A binder for this PIN domain-containing protein faces a mixed surface, where nonpolar side chains lie among many aspartates and glutamates. Covering nonpolar groups is generally favorable, but taking water away from a charged group is costly, and here the two must be managed together.

Target sequence: MSDDDRPNPARVVADVDVLASDLLIGGDAREALDHVRSHSWVELVASDHLLERTERIVTDLADEDLAADHRERLEAERRTVDHPEDDPPALASAYRGNAAHLLSYDEQLGSAKAGLSMQPRVSVSVRPPDAFATLFDPESLYAEIEGGEYPGPDLNPRARRTGNKLE

Starting minibinder, 83 residues: MTLYDLYVELMALAYSGDTSEASERRYQELLREFFRQLSDVPGKDRRDLEAFGFFLFENGINPAALPKRADLIRRALAIVARQ

Folding the sequences together gives this model.
């Protein structure tokens, strides 16, 4: 696929704001993450630290039961990575998982690389979720990652989704 | 409460610096309602309001944080005033 020095274009990190928005609001965050959830060869990368922070946010904005269900779903779907606890978890997850895409509403997240203990040699694309959804071209991506003709989505994102209790 | 009403009360609390239990609870209640209403906001405006809401959530009742994103605060005001 790719070596350790190159970001994998089929690996995506979603920052806590996008993960929470996917669950609580839907909209662009859900559309972007439904592209990921619809394809077994497109991986959501996340550390335990990222999921812990997301769980706290959902608990605070909704409730503990919804947060726990959401975390359980993310743990079942994610590619697990690990990084130092004090590093910003979305950037650190992207680096450790060789993810090419980091979805965030925080336009300044990319400039936080100075706070990382890891090397910022790998260029991760930090984009809002609507920009990722616009760029997502599964035919081209499938040919690059798996080879051959794109067979269409192979997973049902609705079967794995936690309900949005705020609505 | 409208998104405009929520914006005004959230900003008043954020500027107050009052971290009493009552103020913290009210701030969280207002944020929950603010986020609940965002699903009805169209496209680009929703993106800006989500960023604003997460900025307030992350920083809590913290007046020192507000100048750091005055741009976001102004854009959010413009949006909620026309809703």
């Amino acid at each position: 696929m790719s070596d350790d020095d190159r970001p994998n274009p089929a690996r995506v990190v979603a920052d806590v704001d996008v993960l929470a928005s996917d669950l609580l609001i839907g909209g662009d965050a859900r559309e972007a993450l439904d592209h990921v959830r619809s394809h077994s060869w497109v991986e959501l990368v996340a550390s335990d630290h990222l999921l812990e922070r997301t769980e706290r946010i959902v608990t605070d904005l909704a409730d503990e039961d919804l947060a726990a269900d959401h975390r359980e779903r993310l743990e079942a779907e994610r590619r697990t990575v690990d990084h130092p606890e004090d590093d910003p978890p979305a950037l650190a997850s992207a680096y450790r998982g060789n993810a090419a895409h980091l979805l965030s509403y925080d336009e300044q997240l990319g400039s936080a690389k100075a706070g990382l203990s890891m090397q910022p040699r790998v260029s991760v694309s930090v984009r809002p979720p609507d920009a990722f959804a616009t760029l997502f071209d599964p035919e081209s991506l499938y040919a690059e990652i798996e080879g051959g003709e794109y067979p269409g989505p192979d997973l049902n994102p609705r079967a794995r989704r936690t309900g949005n209790k705020l609505e | 409460m409208t998104l405009y009403d929520l914006y005004v009360e959230l900003m008043a609390l954020a500027y107050s610096g009052d971290t009493s239990e009552a103020s913290e609870r009210r701030y969280q209640e207002l944020l929950r309602e603010f986020f609940r209403q965002l699903s009805d906001v169209p496209g680009k405006d929703r993106r800006d309001l989500e960023a604003f809401g997460f900025f307030l959530f992350e920083n809590g009742i913290n007046p020192a944080a507000l100048p750091k994103r005055a741009d976001l605060i102004r854009r959010a005001l413009a949006i909620v005033a026309r809703q």

All structures and binding effects described here are inferred by computation, not observed in experiments. Each mutant is made from the template, the best design up to that point. Target residues are always identified as such, and all others belong to the binder.

## Mutant 1: E58F

The starting design cannot be placed reliably on the target, so E58, in helix 3, has no assignable contacts. What does E58F do?

The predicted effect is negative. The mutant cannot be placed either, leaving no contacts to explain the result.

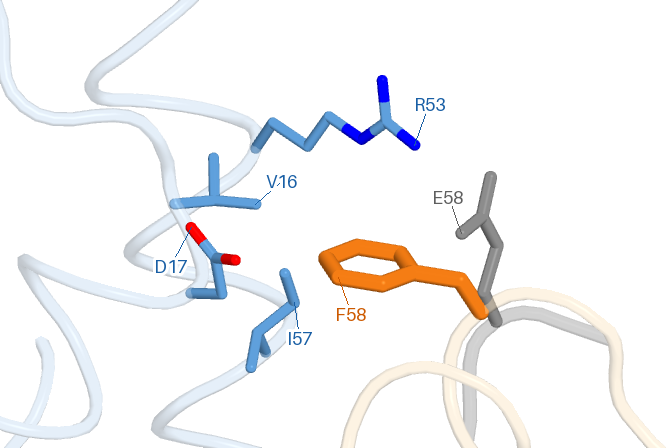
E58F near target V16, D17, R53 and I57, with the old side chain gray, the new one orange and target residues blue. Only one of the repeated predictions is pictured each time, with dashes for its possible hydrogen bonds; the discussion ignores those that don't recur across predictions.

## Mutant 2: R32E

R32, in helix 2, likewise has no known partner. How does the charge reversal R32E fare?

It scores below the template, and its position on the target remains uncertain. Added negative charge may suit an acidic site poorly.

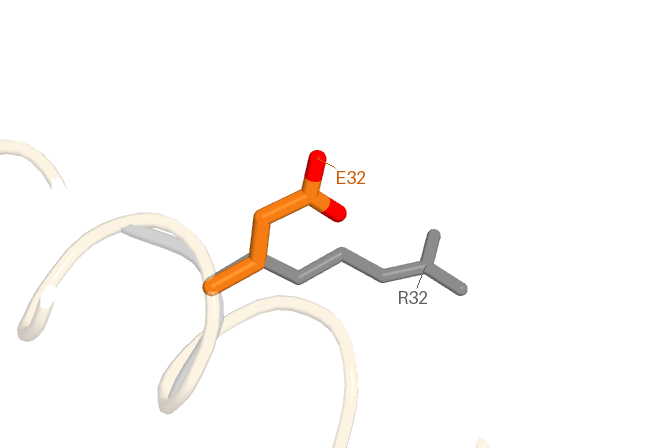
R32E, with the old binder laid onto the new pose and no target residue near enough to draw.

## Mutant 3: S39R and G43R

Neither S39 in helix 2 nor G43 in helix 3 has defined contacts. What follows from S39R with G43R?

Predicted affinity increases, and this becomes the template. The binder now adopts a well-defined pose: R39 hydrogen-bonds to the backbone of target L24 and rests against target I25, while R43 forms salt bridges with target D28 and E31. Charge pairing plausibly helps to fix the orientation, though the two mutations share the credit.

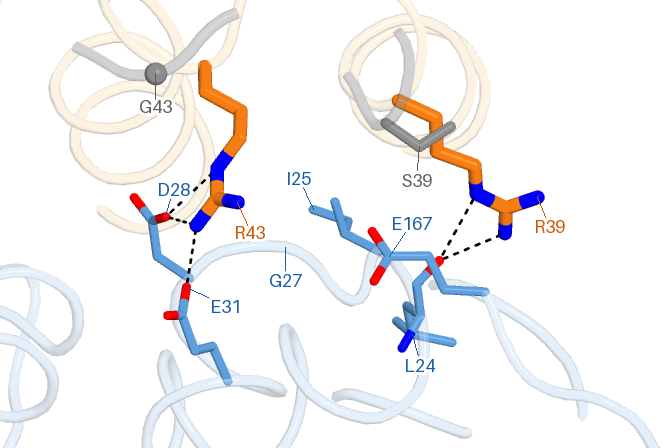
S39R and G43R with target L24, I25, D28 and E31.

## Mutant 4: F54K and E58M

In helix 3, F54 lies against target D17 and A20, and E58 grazes target V16. What happens with F54K and E58M?

The result is a large predicted loss, with no dependable pose. Trading an interface ring for a charged chain is a likely cause, but E58M may contribute.

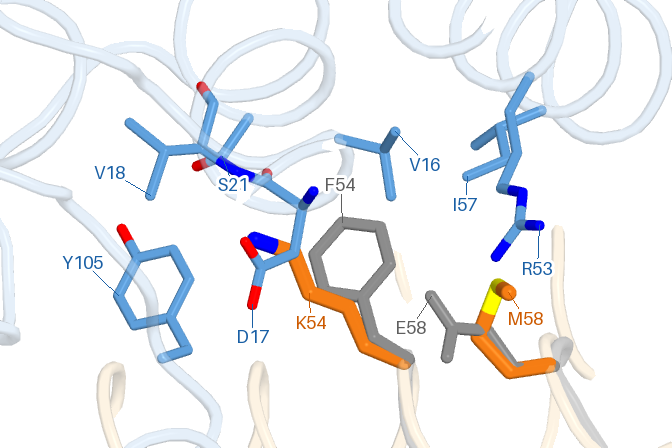
F54K and E58M, laid onto the earlier pose, near target V16, D17, S21 and I57.

## Mutant 5: E58F

In the current template, E58 makes only glancing contact with target V16. What does E58F do in this setting?

It scores above the template and is kept. F58 packs against target V16 and I57, nonpolar side chains that should suit a ring better than a carboxylate. The same mutation is a predicted loss in mutant 1, so its benefit apparently depends on the pose that comes with R39 and R43.

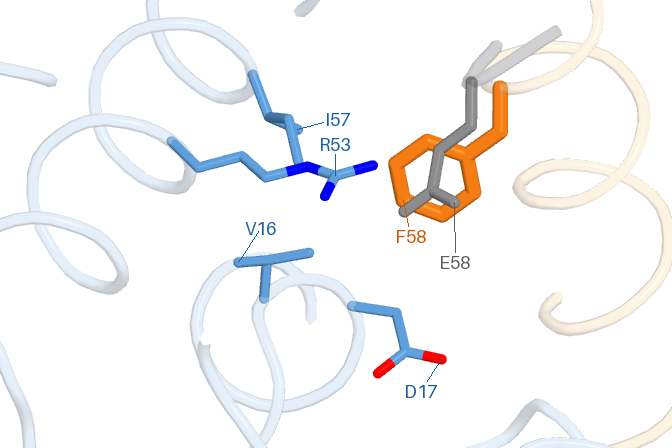
E58F with target V16, D17, R53 and I57.

## Mutant 6: R47N

R47, in helix 3, touches target Y105 and P128 and forms a salt bridge with target D130. How does R47N compare?

It is a better predicted binder and becomes the template. N47 hydrogen-bonds to target D28 and D130 and still touches target Y105. R43 gains packing against target E31, while R39 and E50 lose their hydrogen bonds to target L24 and S21, respectively. A compact amide may fit between the aspartates better than a long arginine.

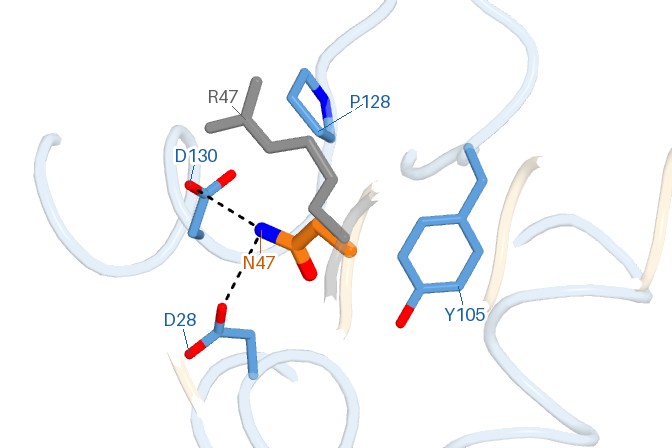
R47N with target D28, Y105, P128 and D130.

## Mutant 7: F54I and F58H

F54 now contacts target D17, A20 and Y105, and F58 covers target V16 and I57. What is the effect of F54I with F58H?

Predicted affinity decreases sharply, and the binder no longer has a reliable placement. Isoleucine lacks a flat face and histidine is more polar than phenylalanine, so either could undermine the packing of helix 3.

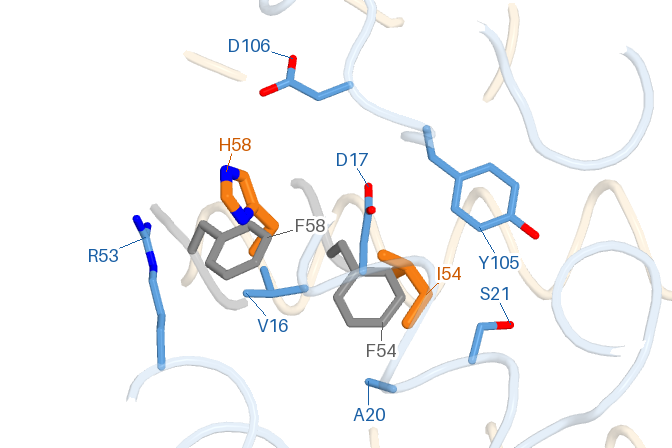
F54I and F58H near target V16, D17, A20 and Y105.

## Mutant 8: R32K and R43K

R32 hydrogen-bonds to the backbone of target D60 and leans on target L61. R43 lies along target G27, D28 and E31, pairing with both acids. How do R32K and R43K fare?

The mutant scores far below the template. K32 touches target L61 and A62 and bonds to the latter's backbone, but K43 holds no lasting contact. N47 also leaves target Y105, although E50 regains its bond to target S21. Charge alone seems insufficient, and the lost salt bridges are the likeliest explanation, though R43K is not tested separately.

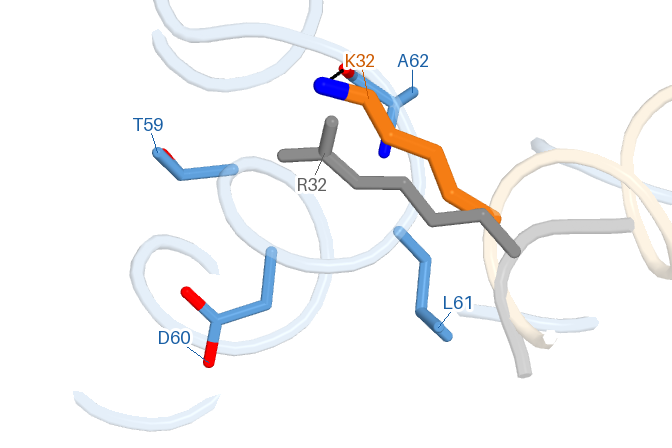
R32K with target T59, D60, L61 and A62.

## Mutant 9: L38D and K68R

L38, in helix 2, sits against target I25, while K68, in helix 4, just reaches target Q108. What do L38D and K68R do?

The predicted effect is strongly negative, and the pose becomes uncertain. L38D is the more probable cause, since it puts a charge at a nonpolar contact, whereas K68R is conservative.

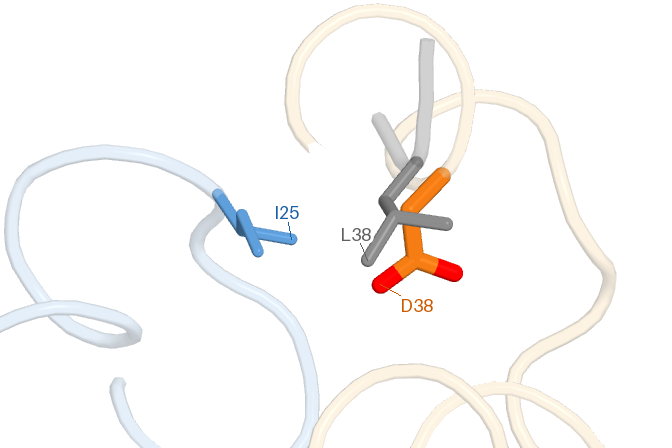
L38D beside target I25.

## Mutant 10: A51M and F54Y

In helix 3, A51 brushes target Y105, and F54 meets target D17, A20 and Y105. What comes of A51M with F54Y?

This is a much poorer predicted binder, without a trustworthy pose. Both side chains grow, so crowding or a buried, unpaired hydroxyl could be responsible.

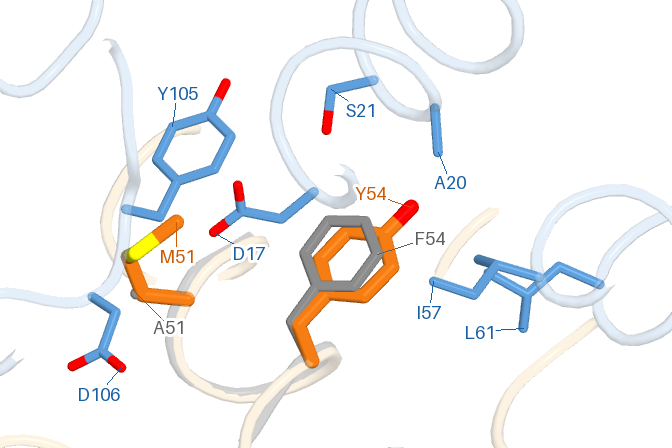
A51M and F54Y, laid onto the earlier pose, near target D17, A20, S21 and Y105.

## Mutant 11: A51L and R69E

A51 has only marginal contact with target Y105, and the loop residue R69 forms a salt bridge with target E107. How does A51L with R69E compare?

It brings a large predicted loss. L51 packs against target Y105, but F54 loses that contact, and E69 has no stable partner. R43 also loses packing on target E31, and N47 its bond to target D130. Both the broken salt bridge and displacement by the larger leucine may matter.

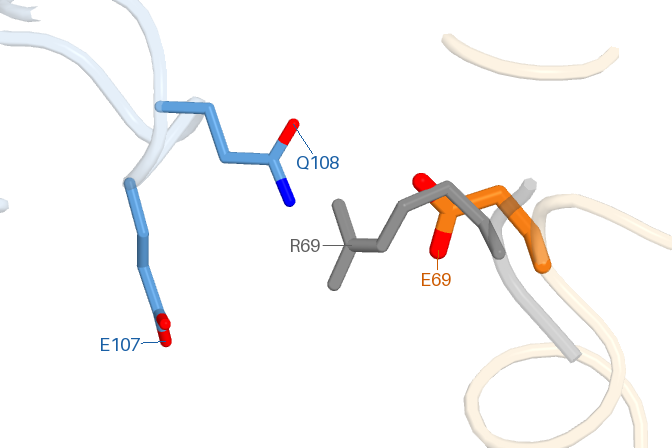
R69E with target E107 and Q108.

## Mutant 12: F57Y

F57, in helix 3, rests on target I57, D60 and L61. What does the added hydroxyl of F57Y do?

The predicted effect is positive, and Y57 is carried forward. It still packs against target I57 and D60 and adds a hydrogen bond to that aspartate. Meanwhile R39 trades its contact with target I25 for a bond to the backbone of target L24. Tyrosine probably suits this boundary because it serves both nonpolar and acidic neighbors.

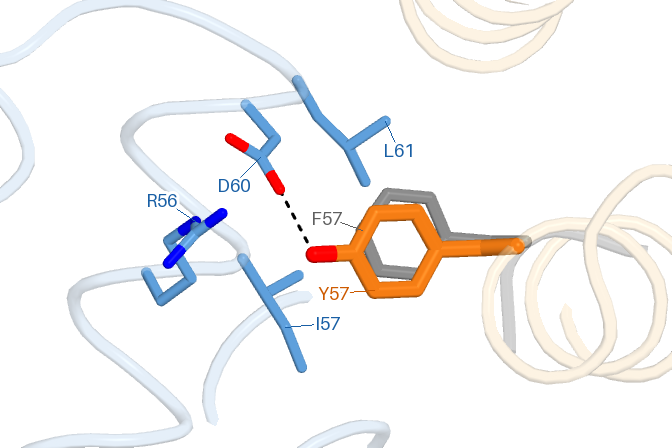
F57Y with target R56, I57, D60 and L61.

## Mutant 13: F35L and N47D

F35, in helix 2, touches target I25 and L61. N47 hydrogen-bonds to target D28 and lies against target Y105. What follows from F35L and N47D?

Predicted affinity decreases greatly. L35 keeps the same partners, but D47 sits close to target D28 and D130. Repulsion among the carboxylates is the likely reason, though a cost from F35L cannot be excluded. New contacts of Q28 with target D60 and R39 with target L166 do not compensate.

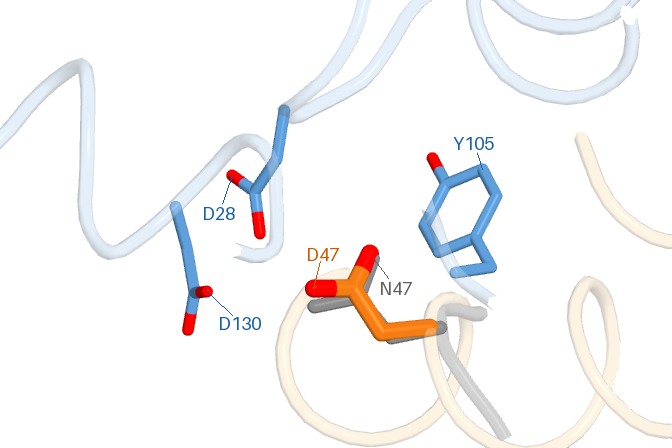
N47D with target D28, Y105 and D130.

## Mutant 14: R46Q and E50I

In helix 3, R46 skims target I25, G26 and G27. E50 contacts target I25 and Y105 and hydrogen-bonds to that tyrosine. How do R46Q and E50I fare?

The pair gives a predicted gain and enters the template. Q46 stays peripheral, while I50 nestles against target S21, I25 and Y105. F54 shifts from target A20 to target I57, F35 leaves target I25, and Q28 loses a bond to the backbone of target D60. Removing an acid from a largely nonpolar contact plausibly helps, but neither mutation is isolated.

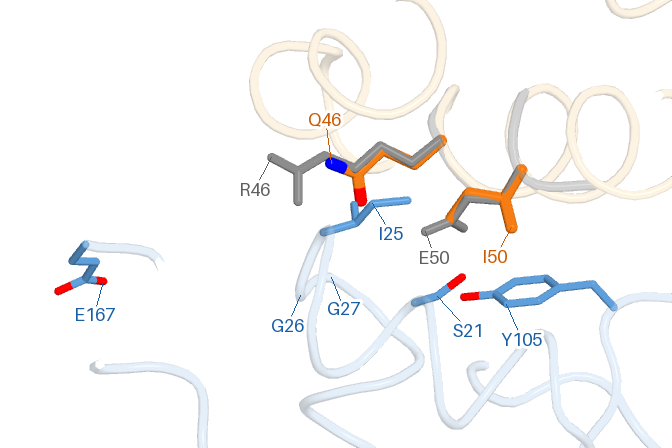
R46Q and E50I with target S21, I25, G26, G27 and Y105.

## Mutant 15: Y4E and Q28L

Y4, in helix 1, has no persistent target contact, and Q28, in helix 2, lightly touches target D60. What do Y4E and Q28L do?

Predicted affinity is essentially unchanged, so the template stays. E4 also finds no partner, and L28 packs against target D60. A leucine presumably gains little beside a carboxylate.

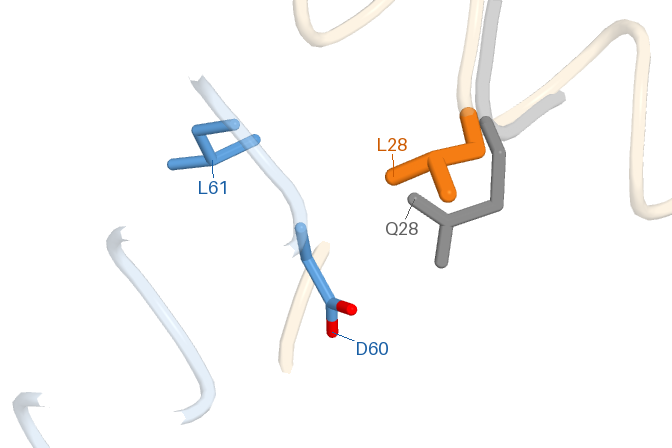
Q28L with target D60 and L61.

## Mutant 16: L38V and Y57D

L38 contacts target I25, while Y57 covers target I57, D60 and L61 and hydrogen-bonds to the aspartate. What is the effect of L38V with Y57D?

The mutant scores below the template. V38 still reaches target I25, but D57 loses the ring's contacts and brings a like charge near target D60. That probably explains the decline, although the shorter valine may add to it.

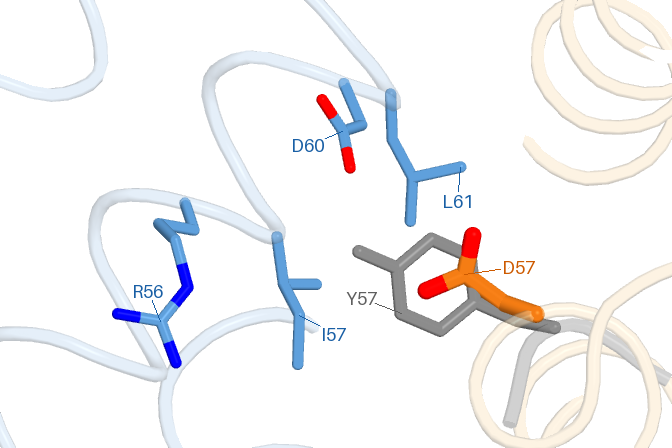
Y57D with target R56, I57, D60 and L61.

## The design and its interface

The best design is mutant 14, which carries S39R, G43R, R46Q, R47N, E50I, F57Y and E58F. It is a far better predicted binder than the starting design, and its interface is modelled with confidence.

Final sequence: MTLYDLYVELMALAYSGDTSEASERRYQELLREFFRQLRDVPRKDQNDLIAFGFFLYFNGINPAALPKRADLIRRALAIVARQ

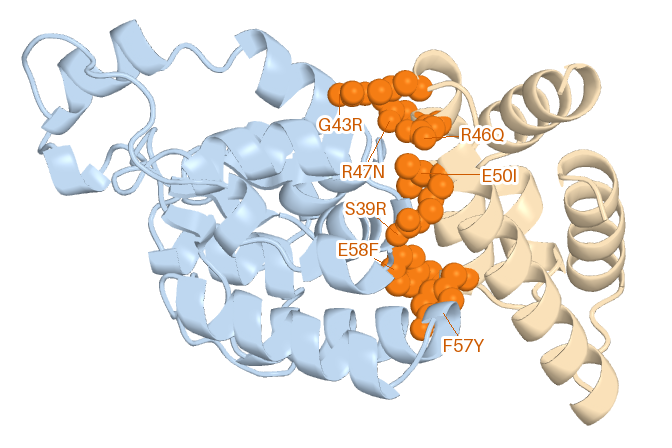
The final complex, with the target pale blue, the binder pale orange and side chains that differ from the start as orange spheres.

The predictions favor a nonpolar center built from binder helices 2 and 3. F35 and L38 cover target L61 and I25, respectively, and I50 meets target S21, I25 and Y105. The rings of F54, Y57 and F58 spread over target V16, I57 and L61, with tyrosine preferred at 57, where it can bond to target D60.

Around this center, they favor hydrogen-bond donors and positive charge. R43 pairs with target D28 and E31, the small neutral N47 bonds to target D28, and R32 and R39 reach the target backbone. R69 and R75, the latter in helix 5 and never varied, pair with target E107.

They disfavor acids at binder positions 32, 38, 47, 57 and 69, lysines in place of R32 and R43, added bulk at 51, and the tested replacements of F54. Most of these warnings come from paired mutations, so individual blame is uncertain. Overall, the favored binder covers the target's nonpolar patches with hydrophobic side chains and meets its acids with arginine, an amide or a hydroxyl.